A tryptophan on a short helix was the landmark of this site, with a proline and a valine beside it and a stretch of β-strand nearby. The target was a DUF5615 domain-containing protein from a Chloroflexota bacterium, and the binder was a nanobody. All structures and binding outcomes here were computed, not measured.

Target sequence: MSQPKIRFYLDENMDPKISEQLRRRGLDALSARDVGLLNVADGVQLRFAAAHGRVLCSKDSDFADPANWVVKHDGIAYFPDRSVSIGYAINALLELYRKETAENLKNSLRYL

Starting nanobody: QVQLQESGGGLVQAGGSLRLTCALSERNYTIIIMGWFRQPPGKEREFVASLNVGSGSTHYTDSVKGRFTISRDNAENTLYLQMNSLKTEDTAVYYCAARAYSRGRPGVANVYWGQGTQVTVSS

Predicted starting complex, target first:
Amino acid sequence: MSQPKIRFYLDENMDPKISEQLRRRGLDALSARDVGLLNVADGVQLRFAAAHGRVLCSKDSDFADPANWVVKHDGIAYFPDRSVSIGYAINALLELYRKETAENLKNSLRYL
Amino acid sequence: QVQLQESGGGLVQAGGSLRLTCALSERNYTIIIMGWFRQPPGKEREFVASLNVGSGSTHYTDSVKGRFTISRDNAENTLYLQMNSLKTEDTAVYYCAARAYSRGRPGVANVYWGQGTQVTVSS
């Protein structure tokens, strides 16, 4: 059984250049801008990512809220420092992609 | 690993009180948030209350505000849920949960769940 690769979904608080650069490197990445999900509730973003088998990438601490622990998802890659550079975020997501399987991220929160 | 074990459940009459206890044991982890959840018969697991370990901030679902109190002891290894003015709709399996990261892998913050304790509120 092959190990599925991580697929990413960047919410609206992540610079869309990050998803663009990940795609240029051959990774499957979408942003909220790509799918027109801007200015929607955090729960909508999480459910969208989960419905599409994607790790949600976000700077928003609300995804760590215990009320969301009961929502099954395919992983959250959380950037607690809102001032991180685009380059830092790209490298952190590439490292996550290289070191982890999609299965290992299910229902997990990763601080990047 | 992080291990959580609930106790204190049982049968109680409506209007009564129970105190749930969650014993947490961990090795090389930092606990970020602890919480109580419940699964009523035939329903999905739902949030009840949470406590942020660092700030001490607490949050409650609306249906339990004023009746339930989440707290932890001075040793920070035990979480409590004081449940007062119990109603039949509070009948559920109650779960303790914690979000924690491993000090050996500080970027990984998973949620760990207990096995649950039954609370039955009779009329």

Numbering runs sequentially along each chain, without an antibody scheme. At the start, the nanobody's framework and CDRs surrounded the target's Pro66, Trp69 and Val70, while CDR3 paired with the target strand from Ser108 to Tyr111. Mutations were always in the nanobody, and each candidate was built on and compared with the incumbent, the best design so far.

## Candidate 1: Ile33 and Gly107

Asparagine went in place of Ile33, which lay against the target's Pro66 and Trp69, and arginine in place of Gly107, whose backbone hydrogen-bonded to that of target Tyr111. Predicted binding was improved, and both mutations were kept. Asn33 touched the same residues, while Arg107 preserved the backbone bond and also leaned on Tyr111. That added packing was the likelier cause, since arginine's long side chain suits an aromatic neighbor.

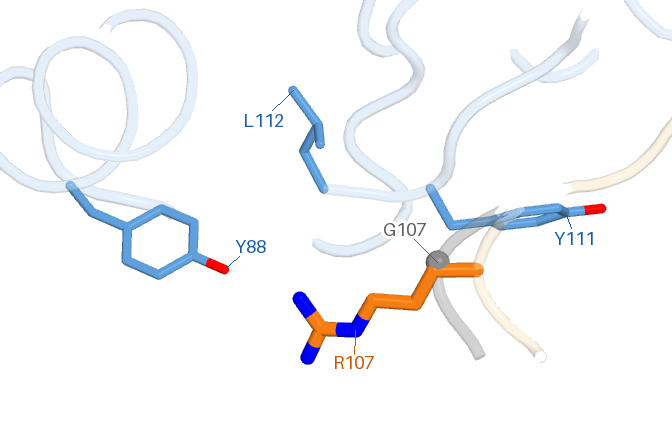
Arginine (orange) in place of Gly107 (gray), with target Tyr88, Tyr111 and Leu112 (blue). The close-ups each come from a single predicted structure, whose polar contacts are dashed; a bond that most other predictions lack is treated as absent in the text.

## Candidate 2: Met34 and Val108

Leucine in place of Met34, which grazed target Trp69, came with glutamine in place of Val108, which rested on target Arg110. Predicted affinity was much lower. No reliable binding pose emerged, so neither mutation could be singled out.

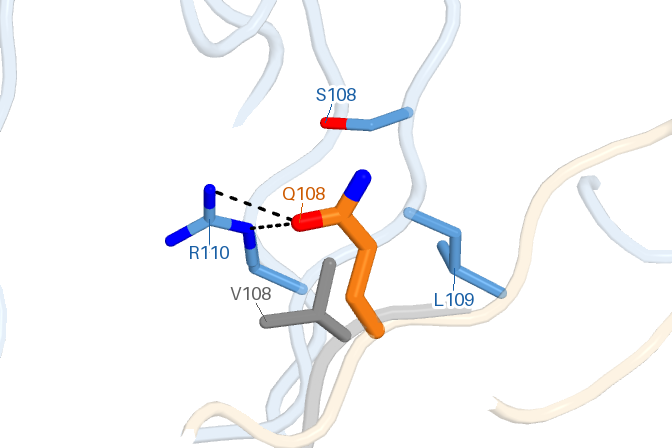
Glutamine in place of Val108, with target Ser108, Leu109 and Arg110.

## Candidate 3: Arg107 and Val108

This candidate had tyrosine in place of Arg107, the partner of target Tyr111, and again glutamine in place of Val108, next to target Arg110. The calculation disfavored it and gave no trustworthy pose. Glutamine was common to both setbacks, but it had not been tested alone.

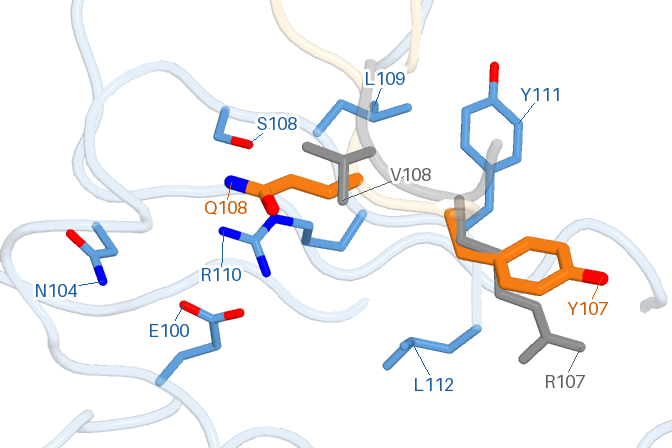
Tyrosine in place of Arg107 and glutamine in place of Val108, with target residues including Arg110 and Tyr111.

## Candidate 4: Met34 and Val111

Glutamate was put in place of Met34, at the fringe of target Trp69, and leucine in place of Val111, which packed against that ring. Predicted binding was sharply reduced, and the pose became uncertain. Position 34 usually points into a nanobody's core, where a charge is costly, and leucine may also have crowded the tryptophan.

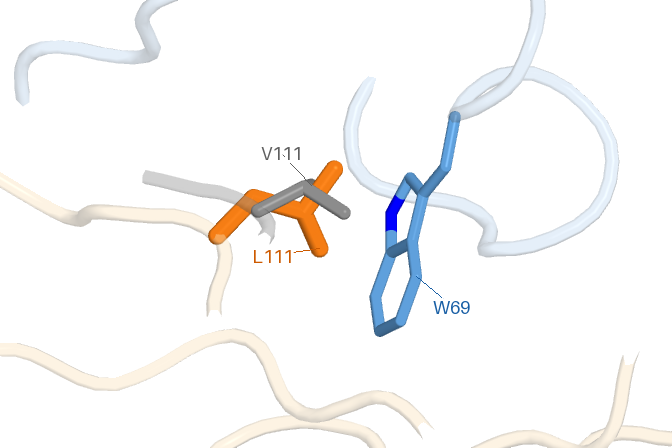
Leucine in place of Val111, with target Trp69.

## Candidate 5: Arg107

The only mutation was leucine in place of Arg107, which met target Tyr111 through both backbone and side chain. Predicted affinity was lower, with no dependable pose. Since tyrosine had also been part of a setback here, hydrophobic bulk seemed a poor substitute for arginine's reach and charged tip.

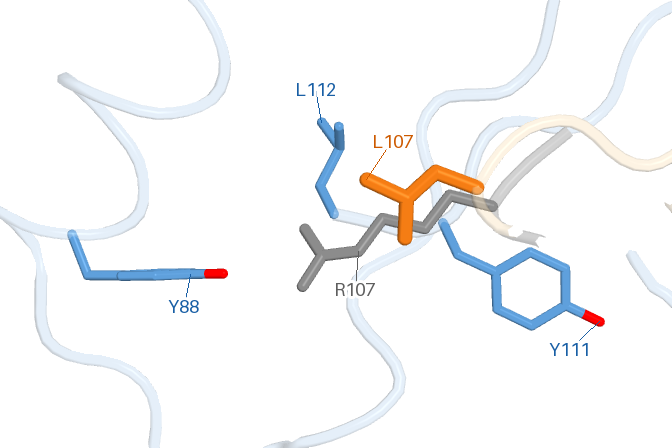
Leucine in place of Arg107, with target Tyr88, Tyr111 and Leu112.

## Candidate 6: Asn110

Arginine was tried in place of Asn110, which hydrogen-bonded to target Ser108. This was expected to enhance affinity, and it became the incumbent. The arginine packed on Ser108 and reached the backbone of target Asn104 and Lys106. Backbone carbonyls are good acceptors for a guanidinium group, which probably outweighed the like charge of the target's own Arg110 nearby. The nanobody's Arg99 also gained a hydrogen bond to target Tyr111, while it and Ala109 stopped packing on target Leu109.

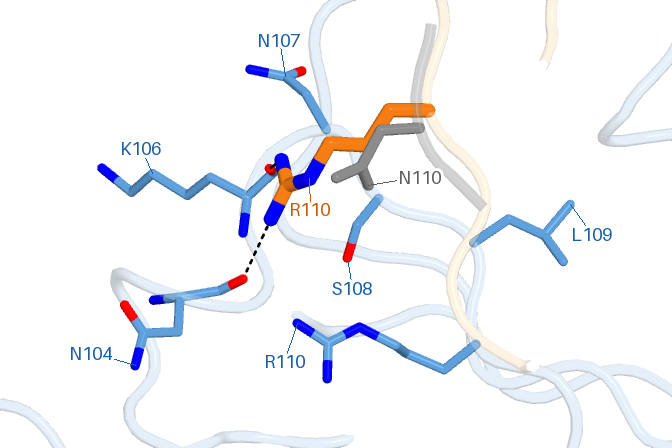
Arginine in place of Asn110, with target residues including Asn104, Lys106 and Ser108.

## Candidate 7: Ala98 and Arg110

Phenylalanine in place of Ala98, which hardly contacted target Trp69, was paired with leucine in place of Arg110, the donor to the target's Asn104 and Lys106 backbone. Predicted binding was reduced. Phe98 added almost no contact, and Leu110 still touched Ser108 but could not make the hydrogen bonds, a plausible reason for the drop. The nanobody's Arg107 also lost its packing on target Tyr111.

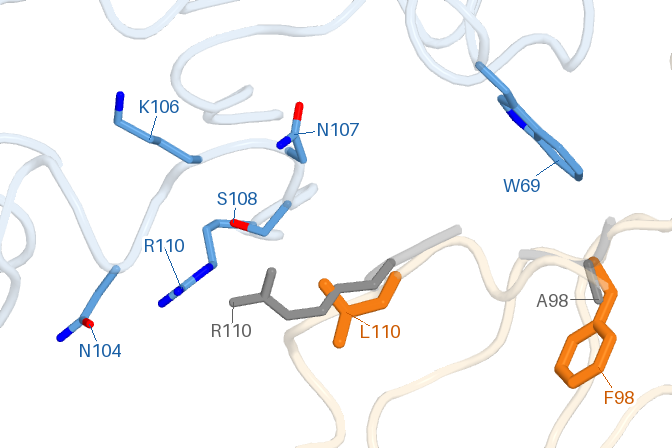
Leucine in place of Arg110 and phenylalanine in place of Ala98, with target residues including Trp69, Asn104 and Lys106.

## Candidate 8: Ala98 and Arg107

Here arginine stood in place of Ala98, on the margin of target Trp69, and valine in place of Arg107, beside target Tyr111. The pair was strongly disfavored by the calculation, which found no convincing pose. Valine repeated the hydrophobic swap at 107, and an arginine at 98 may have been hard to house within the fold.

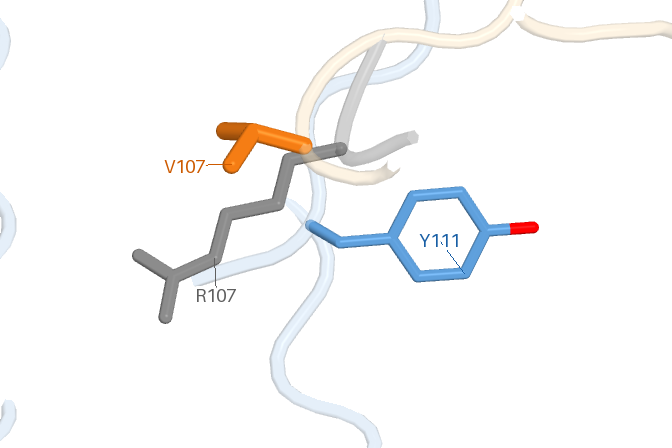
Valine in place of Arg107, with target Tyr111.

## Candidate 9: Gly35 and Ser50

The mutations were leucine in place of Gly35, which just brushed target Trp69, and tyrosine in place of Ser50, which touched target Pro66. Predicted affinity was far lower, and the binding mode was unresolved. Both added bulk where the target helix sat, so crowding was a reasonable guess.

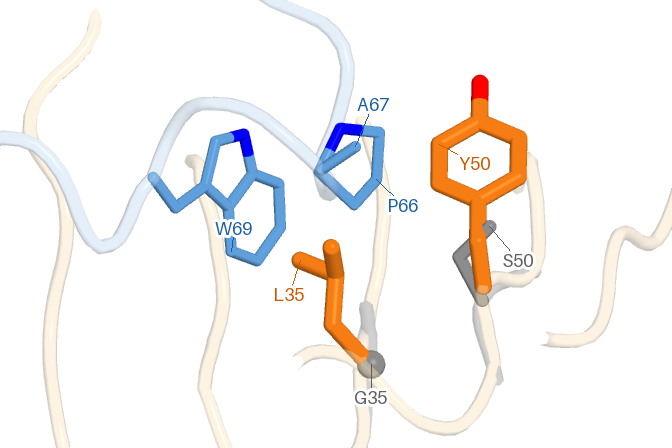
Tyrosine in place of Ser50 and leucine in place of Gly35, laid onto the earlier pose with target Pro66, Ala67 and Trp69.

## Candidate 10: Ile32 and Ala97

Valine in place of Ile32, by then without a steady target contact, accompanied tryptophan in place of Ala97, which lay against target Trp69. This was expected to reduce affinity greatly, and no firm pose was found. The new indole probably competed for the space that the target's tryptophan filled.

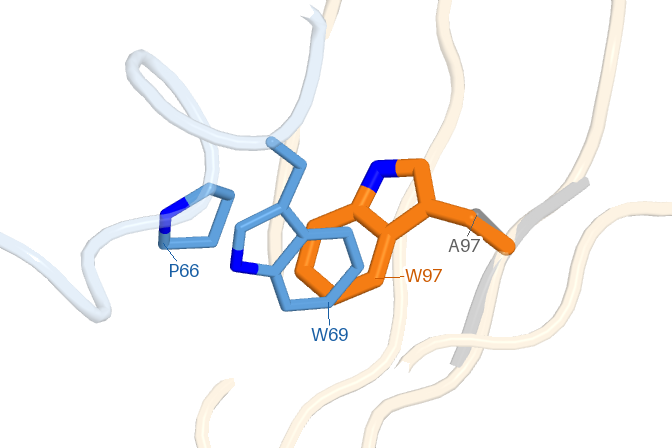
Tryptophan in place of Ala97, laid onto the earlier pose with target Pro66 and Trp69.

## Candidate 11: Asn33 and Val108

Isoleucine returned in place of Asn33, against target Trp69, along with glutamine in place of Val108, against target Arg110. Predicted affinity was higher, and both were carried forward. Ile33 kept the tryptophan contact. Gln108 packed on and hydrogen-bonded to target Ser108 and Arg110, and also bonded to the Asn104 backbone, as suits an amide that both donates and accepts. The like-charge contact between the two chains' Arg110 residues disappeared, and the nanobody's Arg99 traded its bond to target Tyr111 for packing on Leu109. Glutamine's earlier setbacks may therefore have reflected its companion mutations, or the absence of arginine at 110.

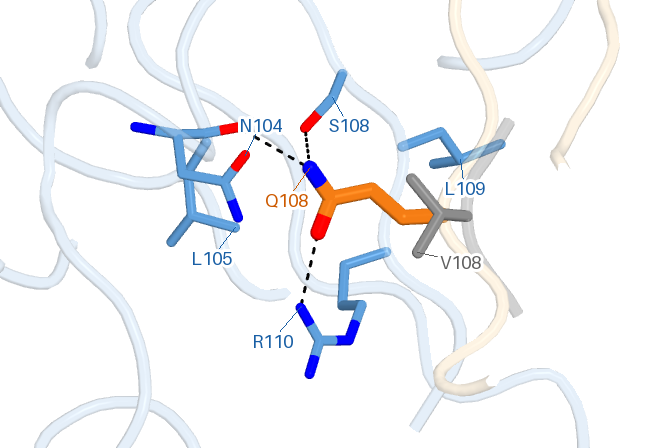
Glutamine in place of Val108, with target residues including Asn104, Ser108 and Arg110.

## Candidate 12: Arg107 and Arg110

Leucine went in place of Arg107, at target Tyr111, and asparagine in place of Arg110, which reached the target's Asn104 and Lys106 backbone. Predicted binding was greatly reduced, without a credible pose. Arginine had been preferred in a single-mutation comparison at each position, so the losses probably added up.

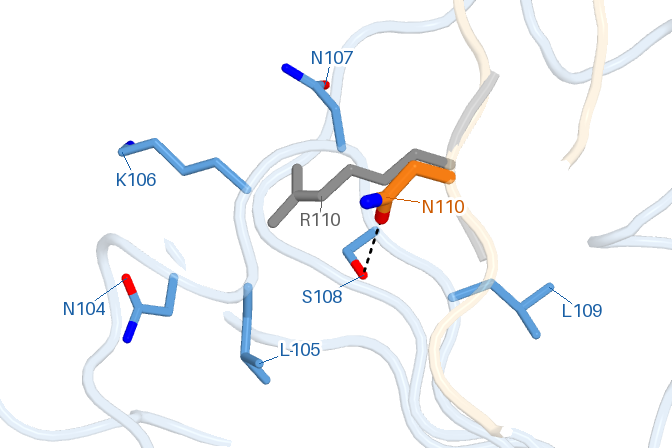
Asparagine in place of Arg110, with target residues including Asn104, Lys106 and Ser108.

## Candidate 13: Ile33 and Arg99

Methionine in place of Ile33, which touched target Trp69, was combined with serine in place of Arg99, which lay across target Trp69 and Leu109. The calculation heavily disfavored this and could not place the nanobody reliably. Serine was probably too short to bridge helix and strand as arginine had.

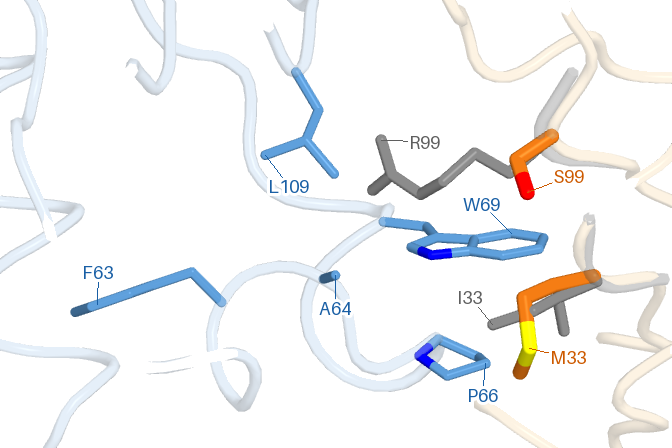
Serine in place of Arg99 and methionine in place of Ile33, laid onto the earlier pose with target residues including Trp69 and Leu109.

## Candidate 14: Ile33 and Ser50

This one carried lysine in place of Ile33, beside target Trp69, and leucine in place of Ser50, beside target Pro66. Predicted affinity fell steeply, and the pose was in doubt. A buried charge at 33 or renewed crowding at 50 could have explained it.

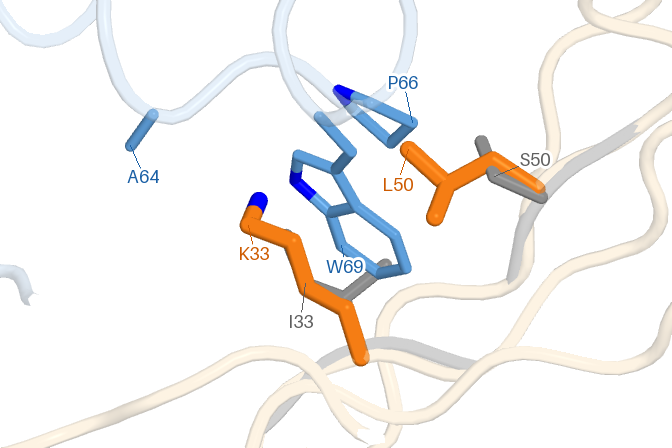
Lysine in place of Ile33 and leucine in place of Ser50, laid onto the earlier pose with target Ala64, Pro66 and Trp69.

## Candidate 15: Ile33 and Arg99

Phenylalanine was put in place of Ile33 and histidine in place of Arg99; both old residues touched target Trp69, and the arginine also touched Leu109. Predicted binding was much reduced, with no settled pose. Rigid rings perhaps fitted around the tryptophan less well than the aliphatic chains they replaced.

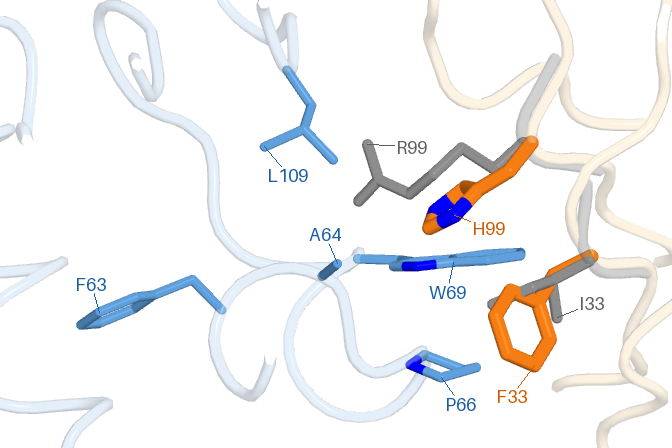
Histidine in place of Arg99 and phenylalanine in place of Ile33, laid onto the earlier pose with target residues including Trp69 and Leu109.

## Candidate 16: Gln108 and Ala109

Valine in place of Gln108, which bonded to target Asn104, Ser108 and Arg110, came with isoleucine in place of Ala109, whose backbone paired with target Leu109. Predicted binding was essentially unchanged, so the incumbent stayed. Ile109 kept the pairing and packed on target Leu109 and Tyr111, but Val108 only rested on Arg110. Among other shifts, the nanobody's Arg107 lost its backbone bond to Tyr111 and the like-charge contact returned. Better packing may have offset the lost hydrogen bonds.

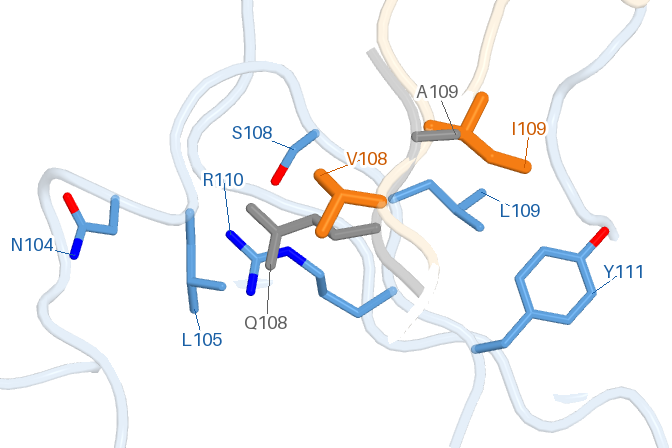
Valine in place of Gln108 and isoleucine in place of Ala109, with target residues including Ser108, Leu109, Arg110 and Tyr111.

## Candidate 17: Ile33 and Ala98

Leucine went in place of both Ile33, which packed against target Trp69, and Ala98, which only skimmed it. Predicted affinity was much lower, and no clear pose remained to explain why. Every enlargement of Ala98 had now been part of a setback, though always with another mutation.

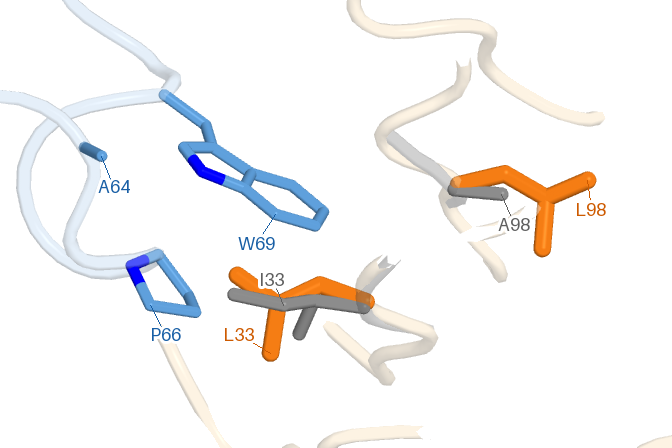
Leucine in place of Ile33 and Ala98, laid onto the earlier pose with target Ala64, Pro66 and Trp69.

## Candidate 18: Arg105 and Ala109

Asparagine in place of Arg105, which no longer had a steady target contact, joined leucine in place of Ala109, the backbone partner of target Leu109. The calculation favored this candidate, and both mutations were kept. Asn105 made no lasting contact, whereas the new leucine held the backbone bond and packed on target Tyr111. That packing, gained with Gln108 still present, was the likelier cause, although removing a positive charge could have contributed.

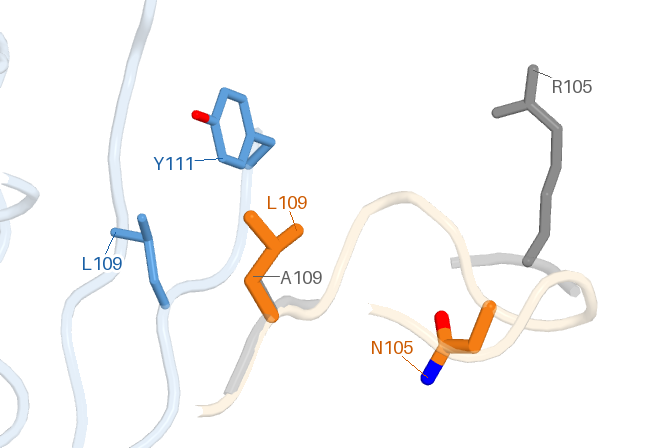
Leucine in place of Ala109 and asparagine in place of Arg105, with target Leu109 and Tyr111.

## What the predictions favored

Candidate 18 was the best overall, with a confidently modelled interface and much higher predicted affinity than the start.

Final nanobody: QVQLQESGGGLVQAGGSLRLTCALSERNYTIIIMGWFRQPPGKEREFVASLNVGSGSTHYTDSVKGRFTISRDNAENTLYLQMNSLKTEDTAVYYCAARAYSRGNPRQLRVYWGQGTQVTVSS

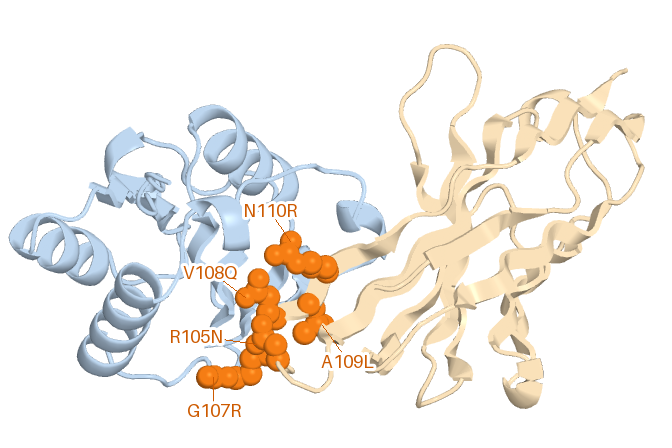
The final complex, with the target pale blue, the nanobody pale orange and side chains that differ from the start as orange spheres.

Around the target helix, the predictions favored the original pocket. The nanobody's Ile33, Phe37, Ala97, Arg99, Val111 and Trp113 enclosed target Trp69, with Phe47 and Ser50 on Pro66 and Arg45 on Val70. Position 33 also accepted asparagine.

Along the target strand, they favored backbone pairing from nanobody positions 107 and 109, with arginine and leucine there to cover Tyr111. They also favored glutamine at 108, bonding to target Ser108 and Arg110, and arginine at 110, reaching the backbone of Asn104 and Lys106.

The changes to avoid, mostly judged from paired mutations, were added bulk at nanobody positions 35, 50, 97 and 98, replacement of Met34 or Arg99, hydrophobic residues at 107, and side chains at 110 that lacked arginine's reach and hydrogen-bond donors.